Shaping an antibody against a cupin domain protein

The target was a cupin type-2 domain-containing protein from the TACK group of archaea. Its site spanned a stretch of beta strands, bearing exposed hydrophobic side chains, and the loops around them.

The target had this sequence: MLSFQLDSLQSKELSKDVLVRLVHGTELTLNYFELKNQDVKIQFHTHPVEHLVVVLEGKLEFIFETQKLILKKKDCLFVPAKTRHTAQVINGPVKALEIYPAAKDEYYNK

The binder, an antibody Fv, started as: VH: EVQLQQSGAELVKPGASVKLSCTASGFNFTVSVMHWVKQRPEKGLEWIGRILPYNGRSKYDPKFQDKATITADTSSNTAYLQLSSLTSEDTAVYYCAGQEFFALDYWGQGTTLTVSS VL: DIQMTQSPASLSASVGETVTITCRASGNIDGALAWYQQKQGKSPQLLVYNADKLEDGVPSRFSGSGSGTQYSLKINSLQPEDFGSYYCQHSLSSPWTFGGGTKLEIK

Here is the predicted structure of the unmutated complex.
Amino acid sequence: MLSFQLDSLQSKELSKDVLVRLVHGTELTLNYFELKNQDVKIQFHTHPVEHLVVVLEGKLEFIFETQKLILKKKDCLFVPAKTRHTAQVINGPVKALEIYPAAKDEYYNK
Amino acid sequence: EVQLQQSGAELVKPGASVKLSCTASGFNFTVSVMHWVKQRPEKGLEWIGRILPYNGRSKYDPKFQDKATITADTSSNTAYLQLSSLTSEDTAVYYCAGQEFFALDYWGQGTTLTVSS
Amino acid sequence: DIQMTQSPASLSASVGETVTITCRASGNIDGALAWYQQKQGKSPQLLVYNADKLEDGVPSRFSGSGSGTQYSLKINSLQPEDFGSYYCQHSLSSPWTFGGGTKLEIK
């Protein structure tokens, strides 16, 4: 059994004003991310696996090819595998969780 | 400051076993992923396997499956590599590496293993 | 298992030159690729992760690129401290295989 505190995790600056903190489990990986400024945009990308996003603070707009969704505190979103999207801060700073299959090794092997 | 401190050089006979250690500081060992990497003289890097310290689950490159055993002790922040049935092919430098993020973020200084009759 | 084919195996270049090292994966690794530098007698050090993200403290003359199965490390304006060996590695699935390495010799 593992317990941890999100703000005590080691952070890495992935890009300007984008912080990530990761916890690797057997079945799940958790990414606690922070978008520190109002002008932070995450470029278009895809994920090979489904991601669950949970917003803890602020407002974050997800932009898909077909729609836009705004998430605020306690809003959650499943992003399907291989779905192109980007995100931008609407009301920052944003703190959020991104949870996805830790078995990306096994997912890709299948 | 992150440090991965590896045990000292080993000189062992063929057929023996050896257990190498790697003690971590400066990051949360328990929630990280610990890897072991082999490098023979004039050869490249070979990934041996990895372990999740919090539950002891490990995975190996198939060619090391019957050679190597990776363990971890979260109370001492130490990962171990045990190599069995040693041959001259096991003579190498062995690195531990820590993964906190997306790649092998931290590397130990390496442990030289010499298998000699 | 995914195999990494790295080229060239060795490379000589002068200070100030720009060099490119390539890695090809035997299957799509979806950007799950890292580059490491190993100076003589030292441990490897992470240079690039996620194909194009520069590790903190790595000089901006280093850059990674690529997608799918084709990846490159570019070193602009080579410095004397850049000589050594370079390795790519995928992290898509077990085993996390390395490329064969590139030995970079400065003049």

All structures and changes in binding described here were computed, and none was measured. H: and L: mark the antibody's heavy and light chains, and residues without a prefix belong to the target. Numbering runs sequentially along each chain. Each trial was made from, and compared with, the best design so far, called the parent sequence.

The first trial was L:Asp30Tyr + L:Leu92Ile. The aspartate, in CDR-L1, only grazed the target's Pro48, and the leucine, in CDR-L3, lay against Tyr108. Predicted association was favored over the starting design, and both mutations were kept. Each new side chain rested on Pro48, and the isoleucine also held Tyr108. Covering the nonpolar proline ring probably helped, despite a lost salt bridge between H:Arg50 and the target's Asp105.

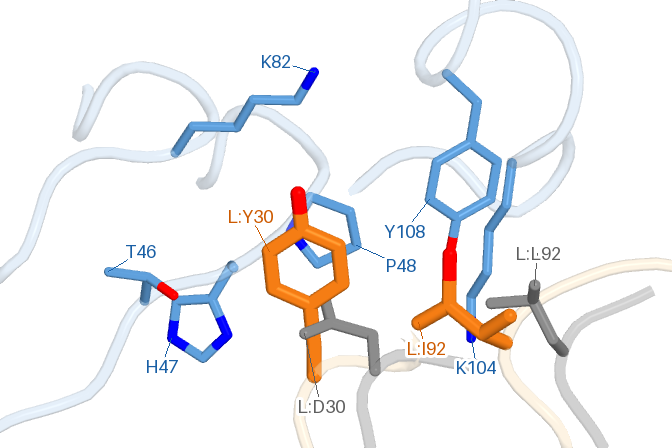
L:Asp30Tyr + L:Leu92Ile near target Pro48 and Tyr108, with old side chains gray, new ones orange and target residues blue. Throughout, dashed lines are the polar contacts of just the one model drawn; the text follows the consensus of the predictions, so the two can differ.

Next came H:Tyr54Trp + H:Asp105Tyr. The CDR-H2 tyrosine lay against Leu2 and Gly25, while the CDR-H3 aspartate had no lasting contact with the target. The prediction was that binding went sharply down, and the pair was dropped. No reliable bound structure emerged, so added bulk at either position was only a possible cause.

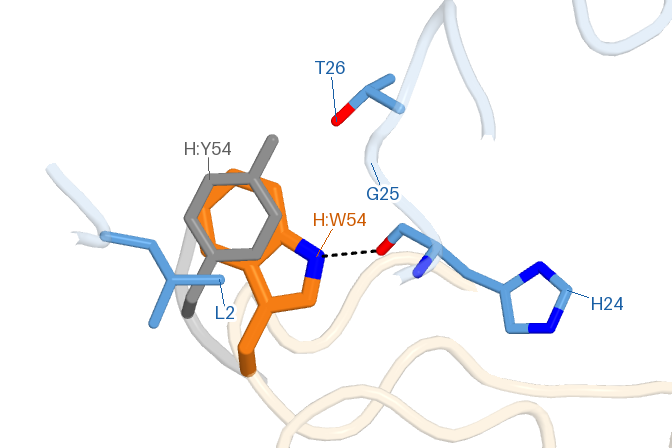
H:Tyr54Trp beside target Leu2, Gly25 and Thr26.

The third trial was H:Phe102Met + L:Lys53Met. The phenylalanine, in CDR-H3, covered Leu14, Val20 and Leu22 on the strands, and the CDR-L2 lysine touched Leu14. With both methionines in place, predicted binding fell steeply, and the antibody could not be placed with confidence. A flexible chain may have replaced the flat ring poorly, though the lysine mutation could have contributed.

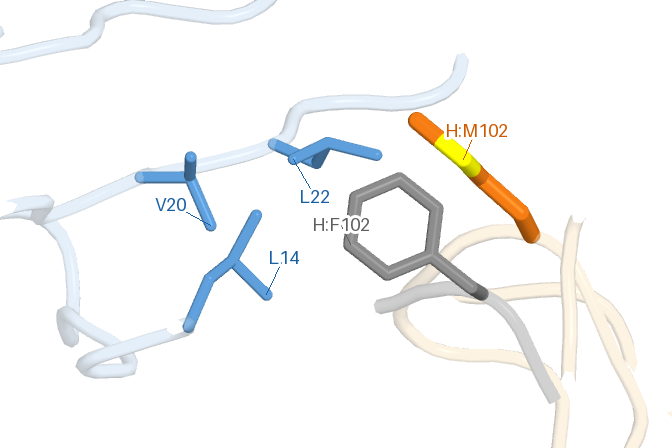
H:Phe102Met with target Leu14, Val20 and Leu22.

In H:Asp105Phe + L:Ser94Phe, the aspartate had no steady target partner, and the CDR-L3 serine just brushed the target's own Asp105. This was probably a much worse binder, with no dependable model of the complex. Both aromatic replacements of H:Asp105 had now accompanied large losses, hinting that it supported its loop, but neither was tested alone.

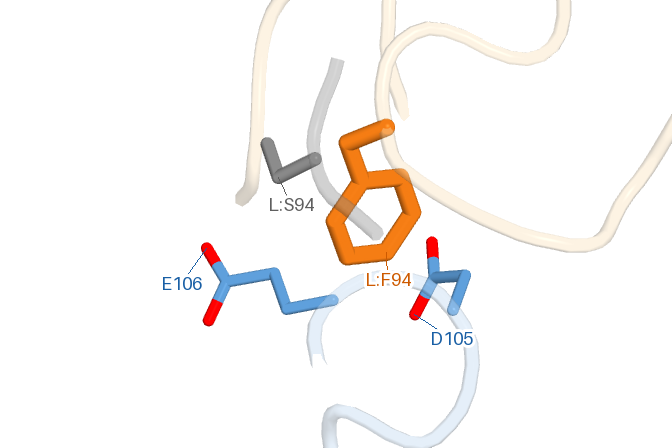
L:Ser94Phe near target Asp105 and Glu106.

The fifth trial combined H:Phe101Glu + L:Glu55Gln. This CDR-H3 phenylalanine lay across Gln10, Ser11, Lys12 and Leu22, its backbone hydrogen-bonded to His24, while the CDR-L2 glutamate formed a salt bridge with Lys12. The pair was expected to weaken the complex greatly. No trustworthy structure resulted, but putting a charge in place of a packed ring and removing a salt bridge could both have been costly.

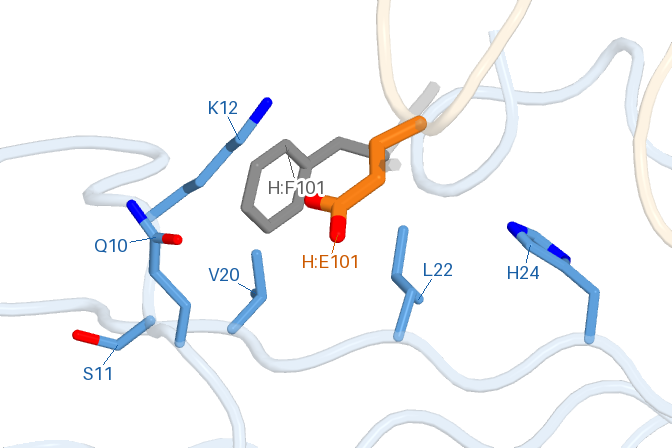
H:Phe101Glu among target Gln10, Lys12, Leu22 and His24.

Then came L:Tyr30Gly + L:Ile92Leu, where both old residues touched Pro48 and the isoleucine also met Tyr108. For this binder, modelled association was disfavored relative to the parent sequence. Glycine held no contact, and leucine only skimmed Ala103, Lys104 and Asn109. Uncovering Pro48 and Tyr108 was the likely cost.

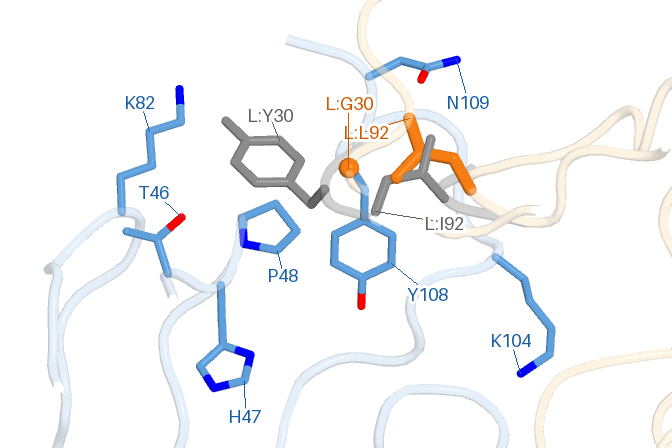
L:Tyr30Gly + L:Ile92Leu near target Pro48, Lys104 and Tyr108.

The seventh trial, H:Phe101Ile, changed only the ring lying between Leu22 and the stretch from Gln10 to Lys12. The computed call was that binding was far down, with no convincing bound arrangement. Being hydrophobic was apparently insufficient here, perhaps because a short, branched side chain could not span the same surface.

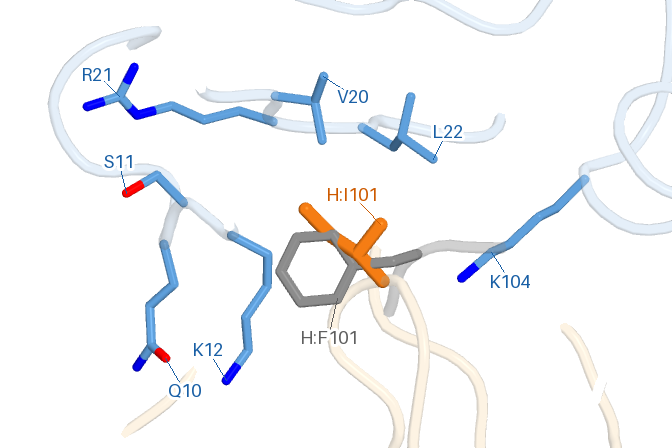
H:Phe101Ile among target Gln10, Ser11, Lys12 and Leu22.

H:Thr30Ser + H:Phe102Leu altered a CDR-H1 threonine that scarcely reached Leu2, along with the ring over Leu14, Val20 and Leu22. With these in place, predicted binding fell heavily, and the model gave no secure placement. Since the threonine was peripheral and its replacement mild, the missing ring seemed the likelier cause.

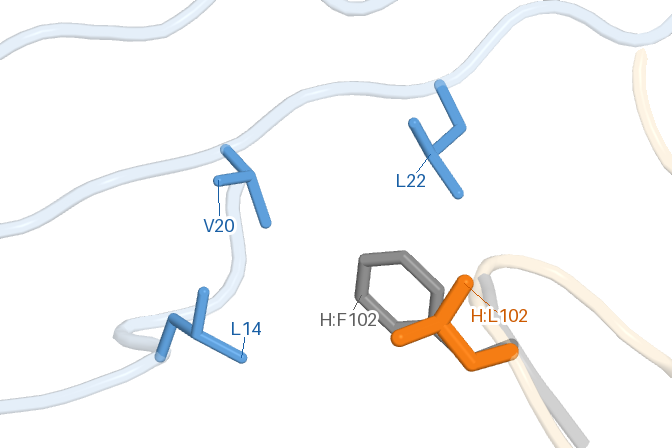
H:Phe102Leu with target Leu14, Val20 and Leu22.

The ninth trial was H:Val31Ile + H:Leu52His. The CDR-H1 valine touched Leu2, and the CDR-H2 leucine sat against Gly25 and Thr26. The model marked this as probably a better binder, and it became the parent sequence. Isoleucine stayed on Leu2, while histidine extended the packing to His24 and hydrogen-bonded to the backbone of Gly25. A polar ring plausibly suited that exposed backbone, although the two mutations were never separated.

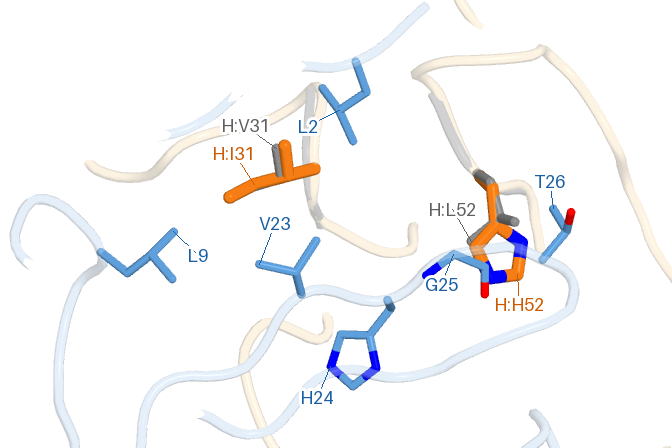
H:Val31Ile + H:Leu52His beside target Leu2, His24, Gly25 and Thr26.

In CDR-L3, L:Ser91Tyr + L:Ser94Asp replaced one serine with no stable target contact and another that by now touched and hydrogen-bonded to the target's Asp105. The pair was expected to strengthen the complex, and was carried forward. Neither new residue engaged the target steadily. The antibody shifted, bringing H:Gln99 onto His24, while H:Glu100 lost its backbone hydrogen bond there. These contacts did not clearly explain the gain.

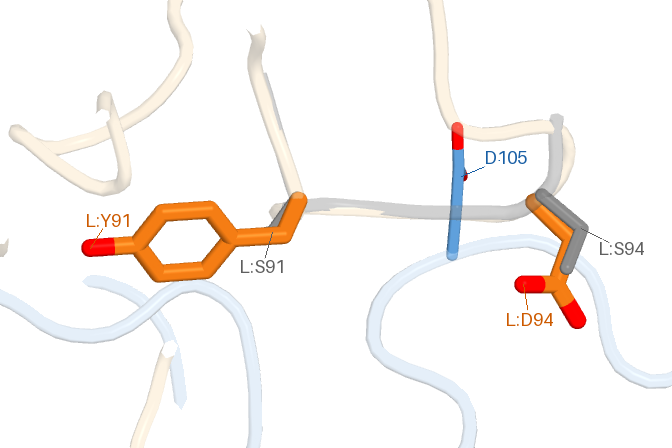
L:Ser91Tyr + L:Ser94Asp with target Asp105.

The eleventh trial was L:Tyr30Gly + L:Asn50Gly. The tyrosine now spread over Thr46, His47 and Pro48, and the CDR-L2 asparagine lightly touched Leu14. Predicted association was less favorable than for the parent sequence. Neither glycine kept a contact, the antibody moved, and L:Ile92 left Pro48, again suggesting that covering this loop mattered.

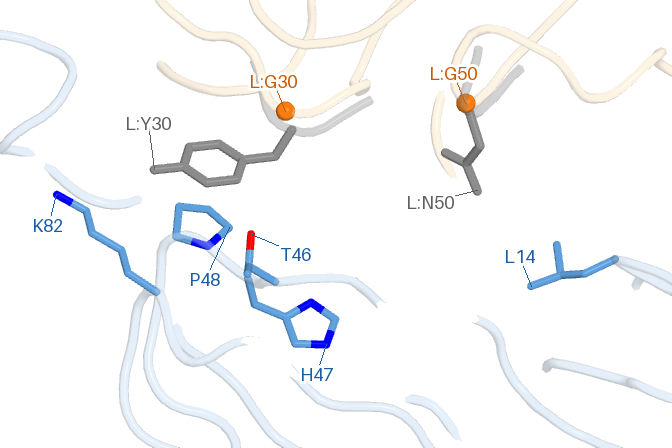
L:Tyr30Gly + L:Asn50Gly with target Leu14, Thr46, His47 and Pro48.

H:Tyr54Glu replaced a ring that lay on Leu2 and Gly25 and hydrogen-bonded to the backbone of Thr26. Here the prediction had binding down. Glutamate retained only Leu2, and H:Phe101 lost Leu22, although H:Ile31 and H:Glu100 gained backbone hydrogen bonds to His24. A carboxylate probably could not supply tyrosine's combination of a flat face and a hydrogen-bond donor.

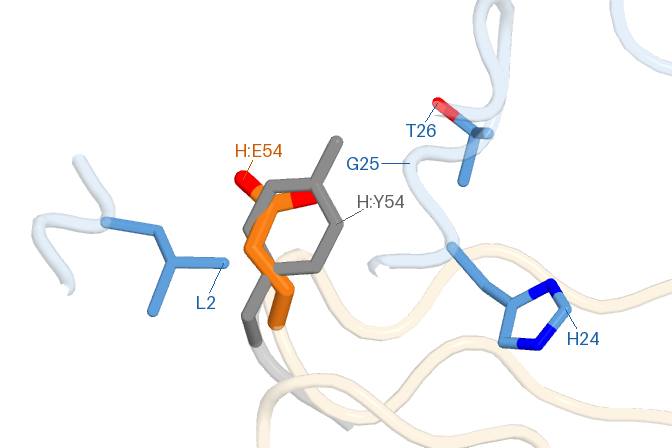
H:Tyr54Glu beside target Leu2, His24, Gly25 and Thr26.

The thirteenth trial, H:Phe101Asn + L:Ile92Tyr, changed the ring on Gln10, Ser11, Lys12 and Leu22, and the isoleucine on Pro48. With both in place, computed binding fell a long way. In a shifted complex, tyrosine still met Pro48, but asparagine kept only Lys12 and the backbone bond to His24. New heavy-chain contacts with Lys110 apparently could not make up for the lost packing.

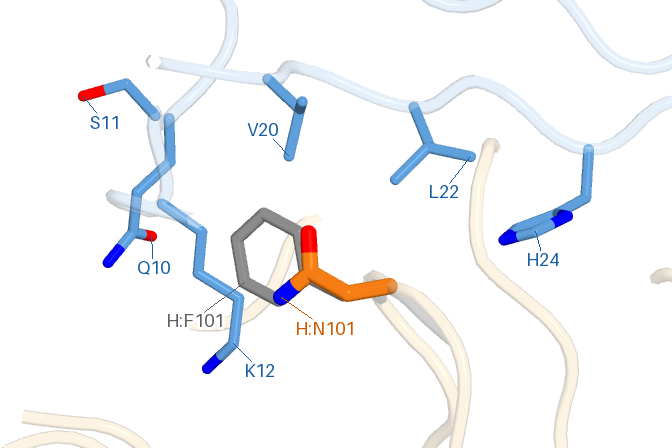
H:Phe101Asn among target Gln10, Lys12, Leu22 and His24.

Next was H:Arg57Thr + L:Tyr91Phe. The CDR-H2 arginine leaned on Thr26 and formed a salt bridge with Glu27, while the tyrosine had no regular target partner. By prediction this was probably a neutral change, and the parent sequence stayed. Threonine kept Thr26, and phenylalanine remained out of contact. The salt bridge seemed dispensable, unless the mutations offset each other.

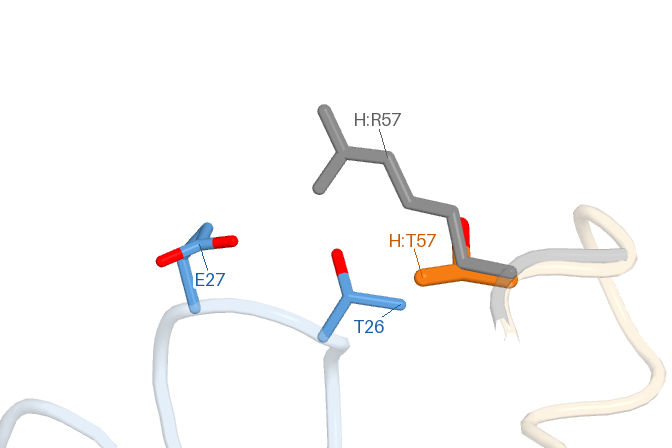
H:Arg57Thr beside target Thr26 and Glu27.

The fifteenth trial, L:Tyr30Val, changed only the residue covering Thr46, His47 and Pro48. It was expected to weaken the complex, and was set aside. Valine hardly reached Thr46, and H:Gln99 slipped off His24. As with glycine, the side chain was probably too small to cover the loop, and this time no second mutation clouded the result.

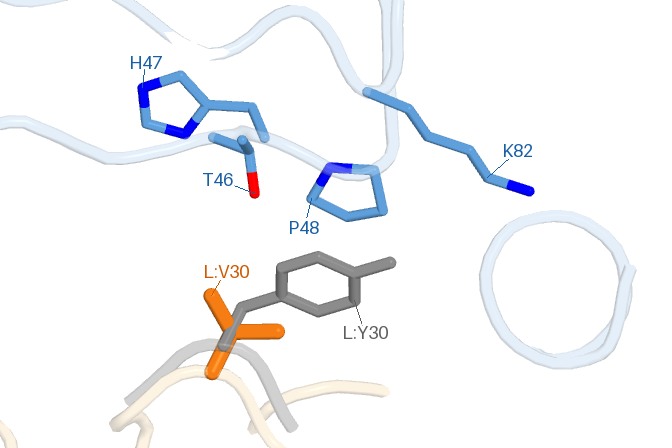
L:Tyr30Val near target Thr46, His47 and Pro48.

H:Phe101Leu + L:Ser93Gly replaced the ring spanning Gln10, Ser11, Lys12 and Leu22, and a CDR-L3 serine resting on the target's Asp105. Modelled association was strongly disfavored relative to the parent sequence, and the bound geometry was uncertain. Glycine may have loosened its loop, but the result matched every other replacement of H:Phe101, pointing to a need for the ring.

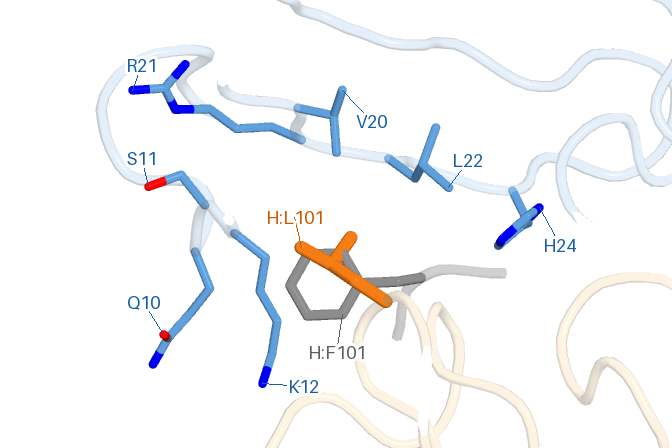
H:Phe101Leu among target Gln10, Lys12, Leu22 and His24.

The seventeenth trial was H:Lys59Phe, at a CDR-H2 lysine that by then made no persistent contact with the target. The computed call was that binding was up, and the mutation was kept. The ring settled against Thr26 and Lys104, and L:Asp94 gained a backbone hydrogen bond with Ala103. Packing on the nonpolar parts of threonine and lysine probably helped, even though H:Arg57 now lay near the like charge of Lys104.

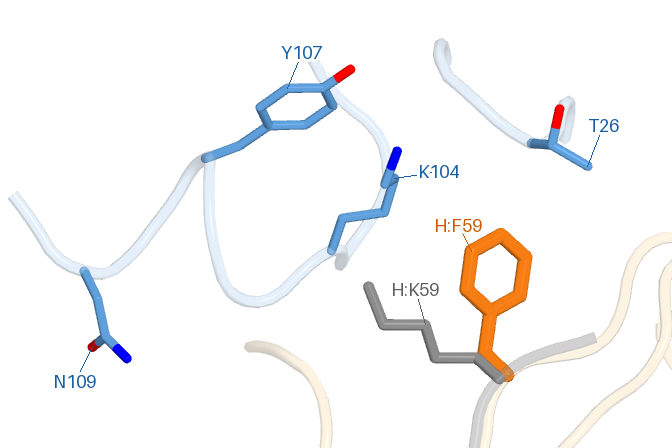
H:Lys59Phe with target Thr26, Lys104, Tyr107 and Asn109.

That design was the best overall, and was predicted to bind far better than the start, with a confidently modelled interface. It carried H:Val31Ile + H:Leu52His + H:Lys59Phe + L:Asp30Tyr + L:Ser91Tyr + L:Leu92Ile + L:Ser94Asp.

Its sequence was: VH: EVQLQQSGAELVKPGASVKLSCTASGFNFTISVMHWVKQRPEKGLEWIGRIHPYNGRSFYDPKFQDKATITADTSSNTAYLQLSSLTSEDTAVYYCAGQEFFALDYWGQGTTLTVSS VL: DIQMTQSPASLSASVGETVTITCRASGNIYGALAWYQQKQGKSPQLLVYNADKLEDGVPSRFSGSGSGTQYSLKINSLQPEDFGSYYCQHYISDPWTFGGGTKLEIK

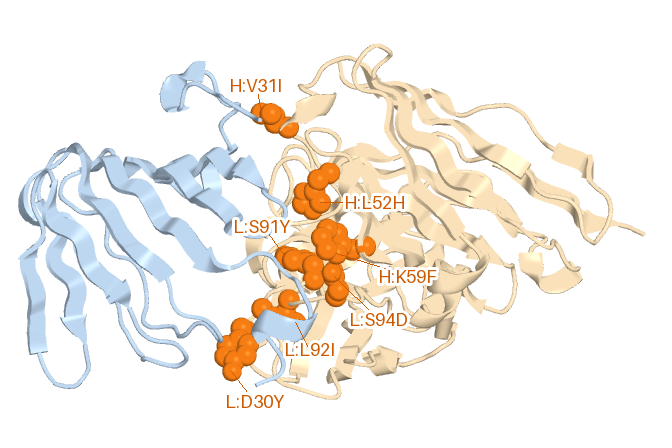
The whole final complex, with the target pale blue, the binder pale orange and side chains that differ from the start as orange spheres.

So what did this target want? Above all, the predictions favored phenylalanine at H:101, across Gln10 to Lys12 and Leu22, and probably at H:102, over Leu14, Val20 and Leu22, though that one was never changed alone. Around this core they favored more rings: tyrosine at L:30 on the Pro48 loop, tyrosine at H:54 by Leu2 and Gly25, and phenylalanine at H:59 against Thr26 and Lys104. Histidine at H:52, isoleucine at H:31 and L:92, and L:Tyr91 with L:Asp94 had support only from paired mutations, while the charge at H:57 appeared optional. The predictions argued against trading the contact rings for smaller, aliphatic or charged side chains and, more tentatively, against putting an aromatic residue in place of H:Asp105.